Engineer: The target is a bacterial HicB-like antitoxin domain protein: MKRKKKIKKNIFNYTVIFEPAKEGGFIIHVPALPGCHTQGETLDEAYQMAQDAIYGYIKTLQQMRKEVPIEVGDSIVARIPVKI

The starting nanobody, numbered sequentially along its chain, is: QVQLVESGGGLVQAGGSLRLSCAASGRTSSLNSMGWFRQAQGKEREFVATIWLRYDRPYYTNSVKGRFTISRDDATNTVYLQMNSLKPEDTAIYYCAAQDKRRKYVGYLPPIYDYWGQGTQVTVSS

A model of the two together, with the target as the first chain:
């Protein structure tokens, strides 16, 4: 028996950028969620703080009855060397 | 437990400048960020700028980048918004807002700001 595949929007994936801070630890950037920033003293803590911050941001948008930005997959992040 | 008082609003011609001040009093050591929102007549309150106090890091909405500068004076618990190259579209009530350290993130959304000032009117004439 074949079942029609159903896409659920209950789990979202967001790209997170970890920026080392001069004060120590990491500052978190979430490109798809403007104004969603957090931090952690270690990379493991910063990862967990990013999950919490993204959740809080999304819940706040829902309370404001605003559309939640969704990051569509297949993006690639790369560092490209350039000789000038 | 934190009180915010804005000043510096007024009437200015397009292309002009204004500097807003926001003095914080009370338990100011508990603050994570301080910043500015604005609300034009008939519109929702929108983010303008905030400064993440621990990192001394400013964030701006796109429409004000290069024109507005947020800064602070920790000795007086005061945050400033220097507004240059003002446009009629900048006309609004400007609110100072501050976020308590209990928040897990710094952001642009009004509901994550715990303290609000009374607002100061900025009017930019053409």
């Amino acid at each position: 028996m074949k079942r029609k595949k159903k896409i659920k929007k209950n789990i979202f994936n967001y790209t997170v950028i970890f920026e080392p801070a001069k004060e120590g630890g990491f500052i978190i950037h979430v490109p798809a969620l403007p104004g969603c920033h957090t931090q952690g003293e270690t990379l493991d803590e910063a990862y967990q703080m990013a999950q919490d911050a993204i959740y809080g941001y999304i819940k706040t948008l829902q309370q404001m009855r605003k559309e939640v930005p969704i990051e569509v997959g297949d993006s690639i992040v790369a560092r490209i060397p350039v000789k000038i | 437990q934190v009180q915010l008082v804005e000043s510096g609003g007024g009437l200015v011609q397009a292309g002009g400048s204004l500097r807003l001040s926001c003095a914080a009093s009370g338990r100011t050591s508990s603050l994570n960020s301080m910043g500015w929102f604005r609300q034009a007549q008939g519109k929702e309150r929108e983010f303008v700028a905030t400064i993440w106090l621990r990192y001394d890091r400013p964030y701006y909405t796109n429409s004000v980048k290069g024109r507005f500068t947020i800064s602070r004076d920790d000795a007086t618990n005061t945050v400033y918004l220097q507004m240059n190259s003002l446009k009629p579209e900048d006309t609004a009530i400007y609110y100072c807002a501050a976020q308590d350290k209990r928040r897990k993130y710094v952001g642009y959304l009004p509901p994550i700001y715990d303290y609000w000032g009374q607002g100061t009117q900025v009017t930019v004439s053409s």

Analyst: Every structure and outcome here is a computed prediction, untested by experiment.

Engineer: What do the binder edits Tyr59→Phe and Ile112→Thr do?

Analyst: The candidate scores level with the starting design, which remains the template. In CDR2, Phe59 rests against target His37 just as tyrosine does, suggesting that the hydroxyl is dispensable. In CDR3, position 112 only grazes target Thr60 with either side chain.

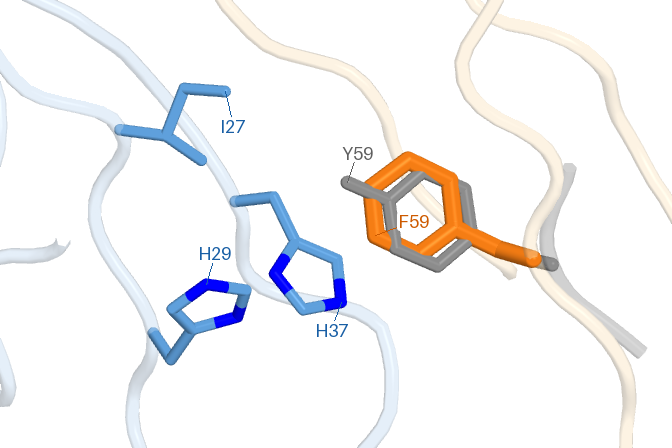
Tyr59→Phe near target Ile27, His29 and His37, with the old side chain gray, the new one orange and target residues blue. Here and below, any dashes link polar atoms that lie close in one sampled model; only those that persist from model to model count as bonds in the text.

Engineer: What about Tyr105→His and Tyr108→Trp in CDR3?

Analyst: The modelled interface deteriorates sharply. In the template, Tyr105 lies against target Ala53 and Gly56, and Tyr108 against target Pro34 and Gly35. The candidate cannot be placed reliably, so there are no new contacts to explain the loss.

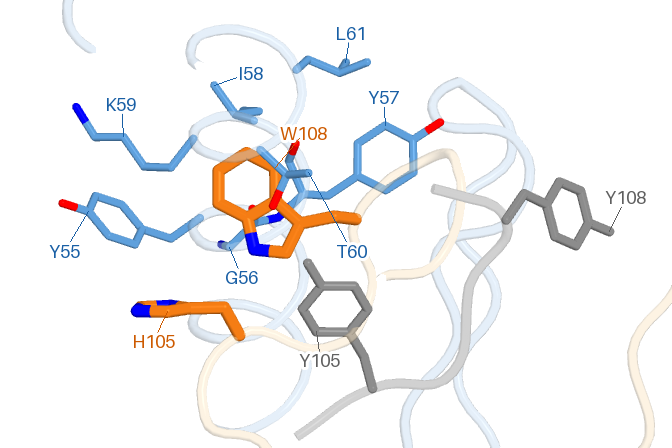
Tyr105→His and Tyr108→Trp laid onto the template's pose, with target residues Tyr55 through Leu61.

Engineer: And Lys104→Arg with Gly107→Thr, also in CDR3?

Analyst: This candidate is predicted to bind better and becomes the template. Arg104 keeps lysine's backbone hydrogen bond to target Thr38 and contact with Met49, and adds a salt bridge to target Glu45. Where Gly107 brushes target Gly35, Thr107 leans on target Tyr57. Arginine's reach and threonine's added surface could both contribute.

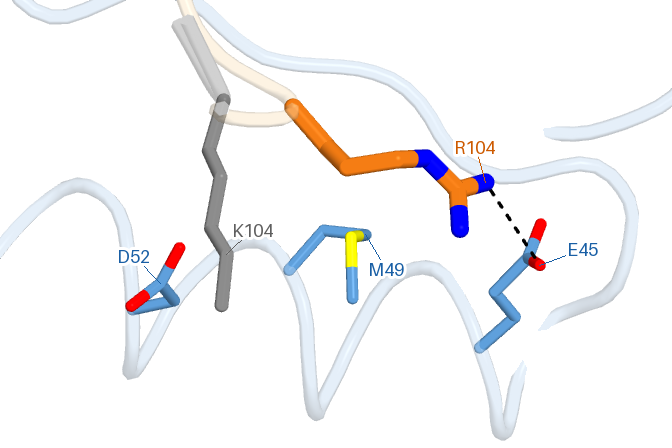
Lys104→Arg with target Glu45, Met49 and Asp52.

Engineer: How do Arg54→Lys in CDR2 and Arg103→Lys in CDR3 fare?

Analyst: The candidate scores below the new template. Arg54 forms a salt bridge with target Glu41, whereas Lys54 finds no lasting partner, so positive charge alone may be insufficient. Position 103 has no stable target contact before or after.

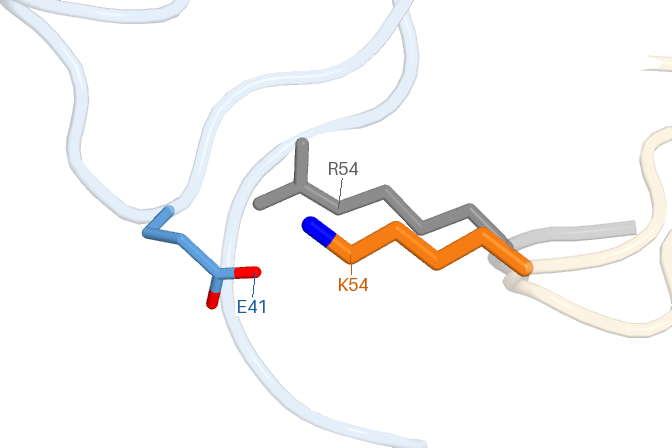
Arg54→Lys with target Glu41.

Engineer: Suppose Arg54→Lys comes with Ile112→Leu instead?

Analyst: That is predicted to impair binding severely. The bridge to target Glu41 disappears again, while Leu112 meets target Thr60, as isoleucine does in this template. Binder Leu109 also loses target Met64. The repeated setback casts suspicion on Lys54, although neither candidate isolates it.

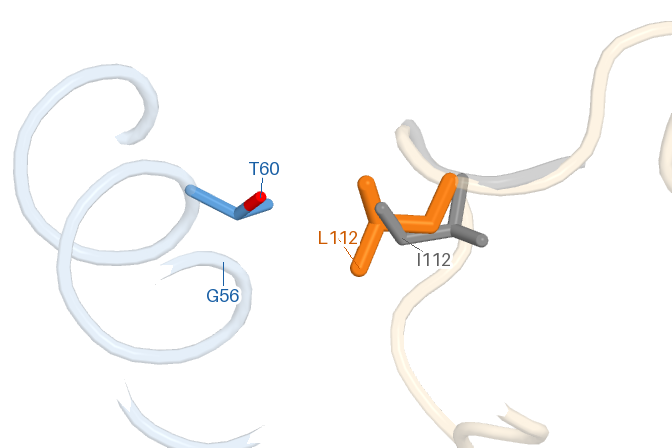
Ile112→Leu with target Gly56 and Thr60.

Engineer: What if Ile112→Leu is paired with Ser29→Phe in CDR1?

Analyst: The modelled interface deteriorates. Neither residue at 29 engages the target consistently, and position 112 stays against target Thr60, so the edited sites offer little explanation. Elsewhere, CDR2 gains some packing, but salt bridges from binder Arg57 to target Glu23 and binder Arg104 to target Glu45 vanish.

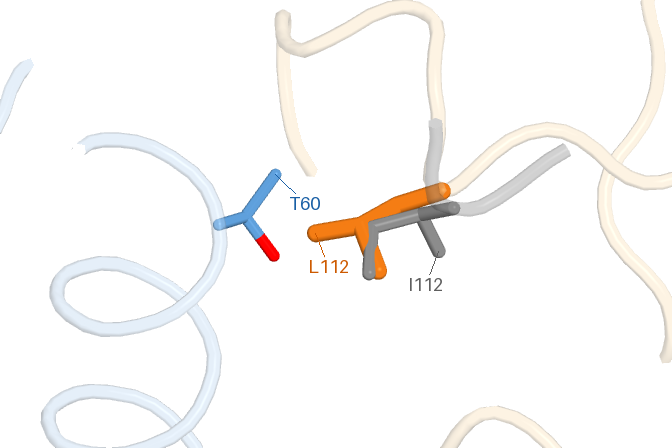
Ile112→Leu with target Thr60.

Engineer: What happens with Tyr105→Lys and Pro111→Leu in CDR3?

Analyst: The candidate is predicted to bind much worse. The template sets Tyr105 against target Asp52 and Ala53, and Pro111 against the target's helical Thr60 and Met64. No dependable pose emerges after the edits. Losing the aromatic ring or proline's constraint on the loop could be responsible.

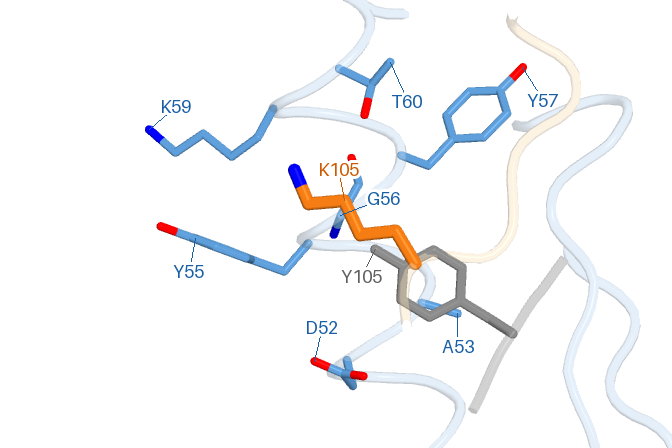
Tyr105→Lys laid onto the template's pose, near target Asp52, Ala53, Gly56 and Thr60.

Engineer: How about Tyr55→His and Tyr59→Ile in CDR2?

Analyst: This pair scores far below the template, which the local contacts do not explain. Tyr55 touches target Gln39, while His55 hydrogen-bonds to target Glu23 and Gln39 and reaches Ile27. Ile59 still meets target His37. However, binder Arg104 loses its bridge to target Glu45, and binder Arg57 trades target Glu23 for Glu19. Extra local bonds need not improve the whole interface.

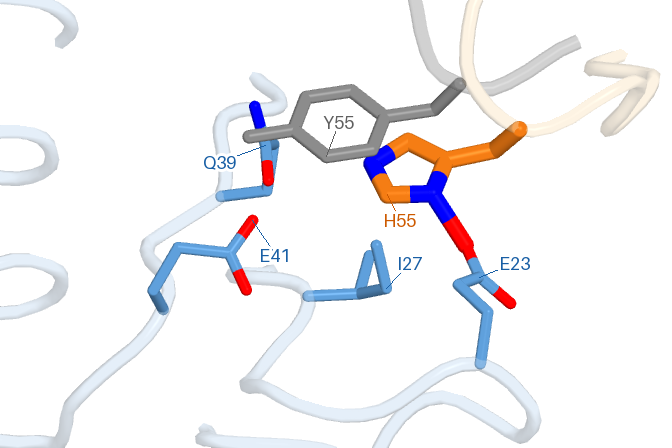
Tyr55→His with target Glu23, Ile27, Gln39 and Glu41.

Engineer: And Tyr108→Phe with Ile112→Leu?

Analyst: Predicted binding is essentially unchanged, so the template stays. Phe108 gives up tyrosine's hydrogen bond to the backbone of target Pro34, but still covers Pro34 and Gly35 and keeps the backbone bond with Gly35. The ring appears to matter more than its hydroxyl. Leu112 preserves the contact with target Thr60.

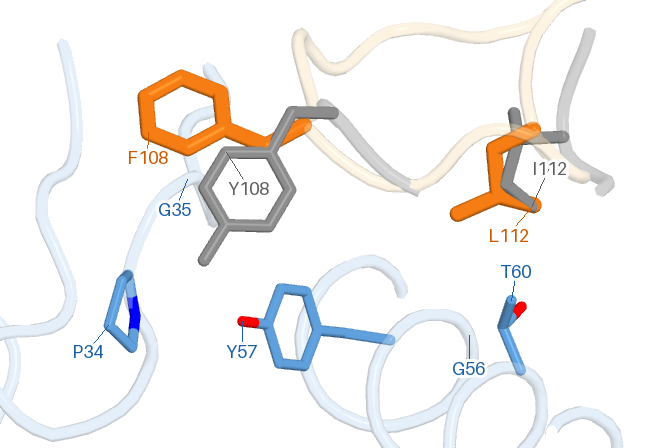
Tyr108→Phe and Ile112→Leu with target Pro34, Gly35, Gly56, Tyr57 and Thr60.

Engineer: What do Tyr55→His and Val106→Pro give?

Analyst: The modelled interface deteriorates badly, and the binder's placement becomes uncertain. In the template, Tyr55 contacts target Gln39, and Val106 in CDR3 pairs backbone to backbone with His37 on a target strand. Proline lacks an amide hydrogen and restricts the backbone, so it could disrupt that pairing, though His55 may share the blame.

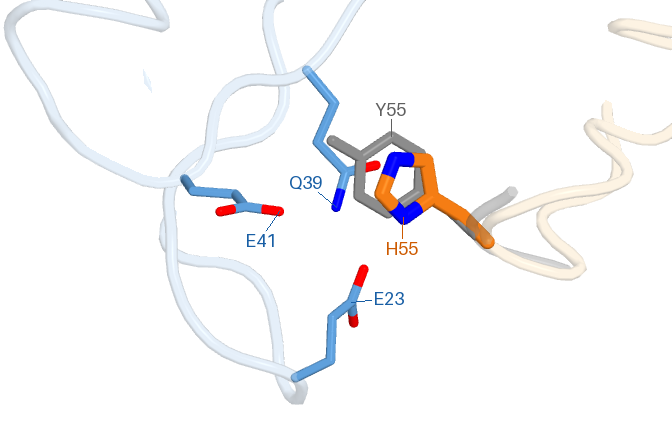
Tyr55→His laid onto the template's pose, with target Glu23, Gln39 and Glu41.

Engineer: How does Arg104→Tyr with Tyr108→Trp compare?

Analyst: It is predicted to bind worse. Tyr104 retains the backbone bond to target Thr38, but exchanges the Glu45 salt bridge and Met49 contact for packing against target Asp52 and Ala53. Trp108 only skims target Pro34 and Gly35, without tyrosine's hydrogen bonds. The larger ring may fit this loop poorly.

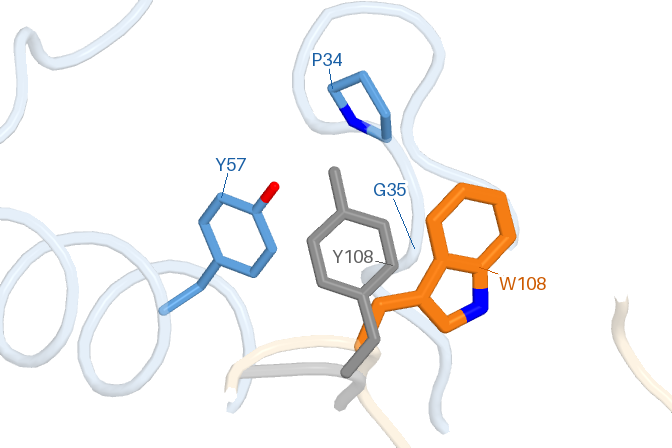
Tyr108→Trp with target Pro34, Gly35 and Tyr57.

Engineer: What about Tyr59→Thr and Ile112→Val?

Analyst: The candidate scores below the template. Thr59 hardly reaches target His37, where tyrosine rests its ring, while Val112 maintains contact with target Thr60. Reduced packing at 59 is a plausible cause, though contacts also shift elsewhere.

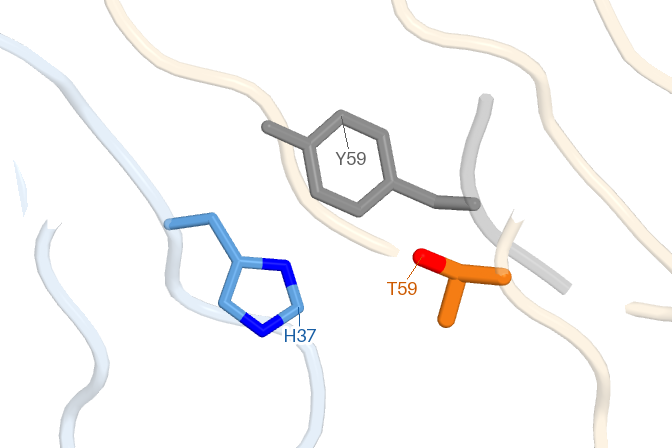
Tyr59→Thr with target His37.

Engineer: And Tyr59→Arg with Leu109→Met?

Analyst: These edits are predicted to impair binding greatly, and no trustworthy pose results. In the template, Tyr59 meets target His37, and Leu109 in CDR3 nestles among the target's helical Tyr57, Thr60, Leu61 and Met64. Flexible methionine might suit that largely hydrophobic patch less well, or arginine might be unwelcome beside the histidine.

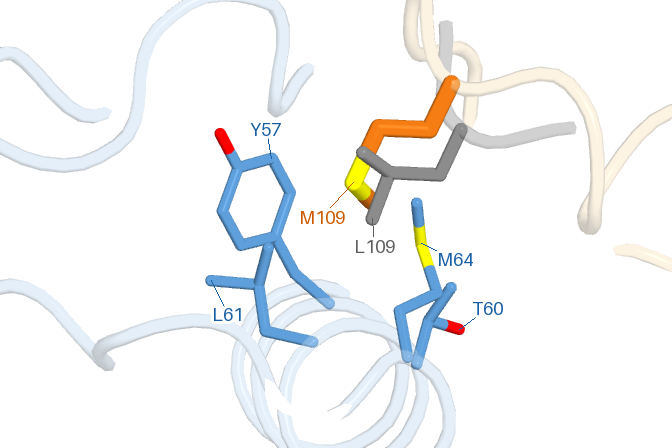
Leu109→Met laid onto the template's pose, with target Tyr57, Thr60, Leu61 and Met64.

Engineer: What follows from Trp52→Leu in CDR2 and Thr107→Val?

Analyst: The modelled interface deteriorates. Trp52 spans target Thr38 and Gln39, whereas Leu52 just brushes Gln39, perhaps being too small to cover the strand. Position 107 moves from target Tyr57 to Gly35, where valine packs and makes a backbone hydrogen bond. The two effects cannot be separated.

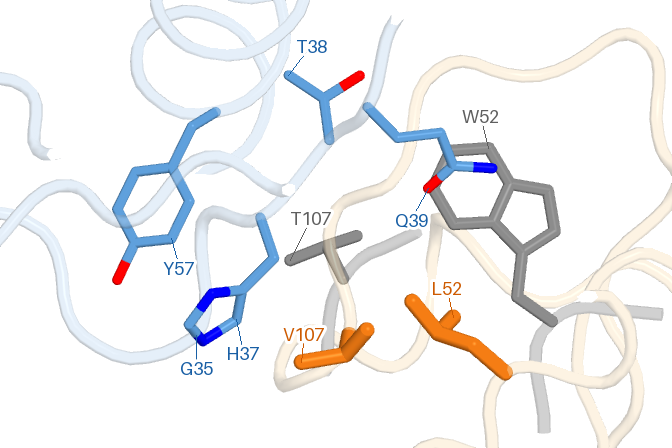
Thr107→Val and Trp52→Leu with target Gly35, His37, Thr38, Gln39 and Tyr57.

Engineer: How about Gln99→Ile and Ile112→Leu in CDR3?

Analyst: The candidate scores far above the template and replaces it, carrying both edits forward. Contacts at the edited sites do not explain this: neither residue at 99 holds onto the target, and 112 still touches target Thr60. Elsewhere, binder Trp52 gains target Ile27 and binder Tyr55 gains target Ala21 and Glu23, while binder Arg57 loses contacts. Since Leu112 brings no gain in its other pairings, Ile99 may help by shaping the loop, but it never appears alone.

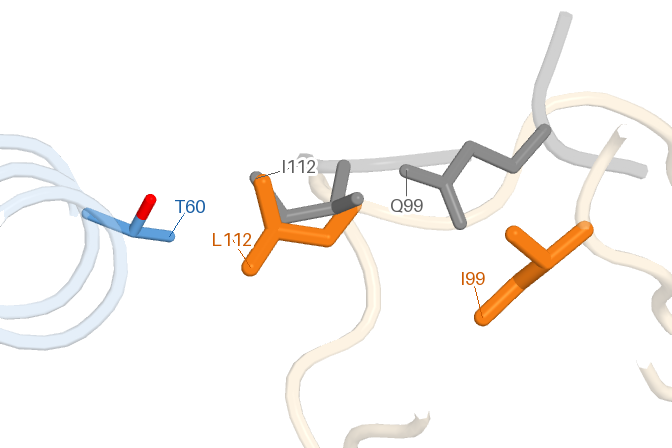
Ile112→Leu and Gln99→Ile with target Thr60.

Engineer: What do Arg57→Leu in CDR2 and Tyr108→Pro do?

Analyst: The candidate is predicted to bind far worse than the new template. Leu57 forfeits the salt bridge to target Glu19 and only grazes target Ile27. Pro108 still meets target Pro34 and Gly35 and adds Tyr57, but loses the backbone bond with Gly35, consistent with its missing amide hydrogen. Either lost interaction could matter.

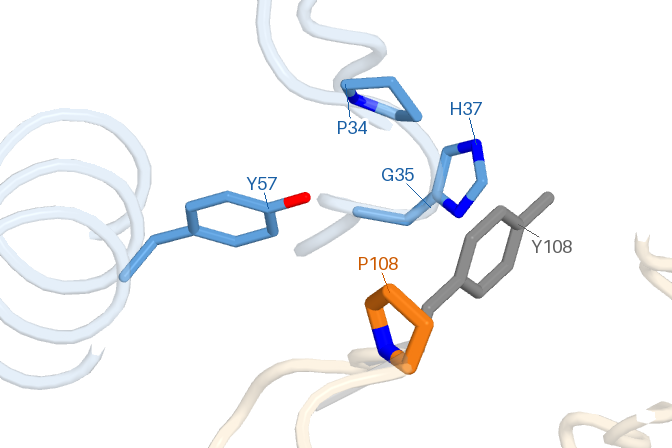
Tyr108→Pro with target Pro34, Gly35, His37 and Tyr57.

Engineer: Which design is best overall?

Analyst: The one carrying Gln99→Ile, Lys104→Arg, Gly107→Thr and Ile112→Leu. It is predicted to bind far better than the start, with a confidently modelled interface: QVQLVESGGGLVQAGGSLRLSCAASGRTSSLNSMGWFRQAQGKEREFVATIWLRYDRPYYTNSVKGRFTISRDDATNTVYLQMNSLKPEDTAIYYCAAIDKRRRYVTYLPPLYDYWGQGTQVTVSS

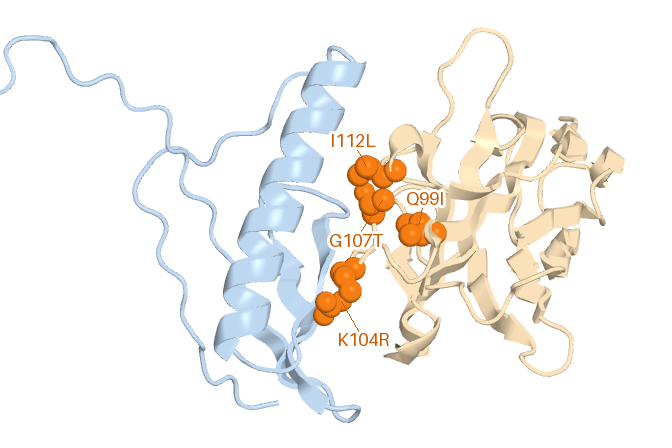
The whole final complex, with the target pale blue, the binder pale orange and side chains that differ from the start as orange spheres.

Engineer: So what does this target want from a binder?

Analyst: The predictions favor a CDR3 whose backbone, at 104 and 106 through 108, hydrogen-bonds along target Gly35, His37 and Thr38. Beside it, binder Leu109, Pro111 and an aliphatic residue at 112 cover the target helix around Thr60. Ile99 with Leu112 is favored too, perhaps indirectly.

They also favor arginines at binder 54, 57 and 104, facing target Glu41, Glu19 and Glu45, while framework Glu44 pairs with target Lys66. Binder Trp52 and Tyr55 supply aromatic surface over target Ile27 and Gln39, and either tyrosine or phenylalanine appears to suit binder 59 and 108.

The predictions discourage proline at binder 106 or 108, tryptophan at 108, lysine at 54, histidine at 55, nonaromatic residues at 52 or 59, and replacing Tyr105, Leu109 or Pro111. Because the edits all come in pairs, each preference for a single position remains an inference.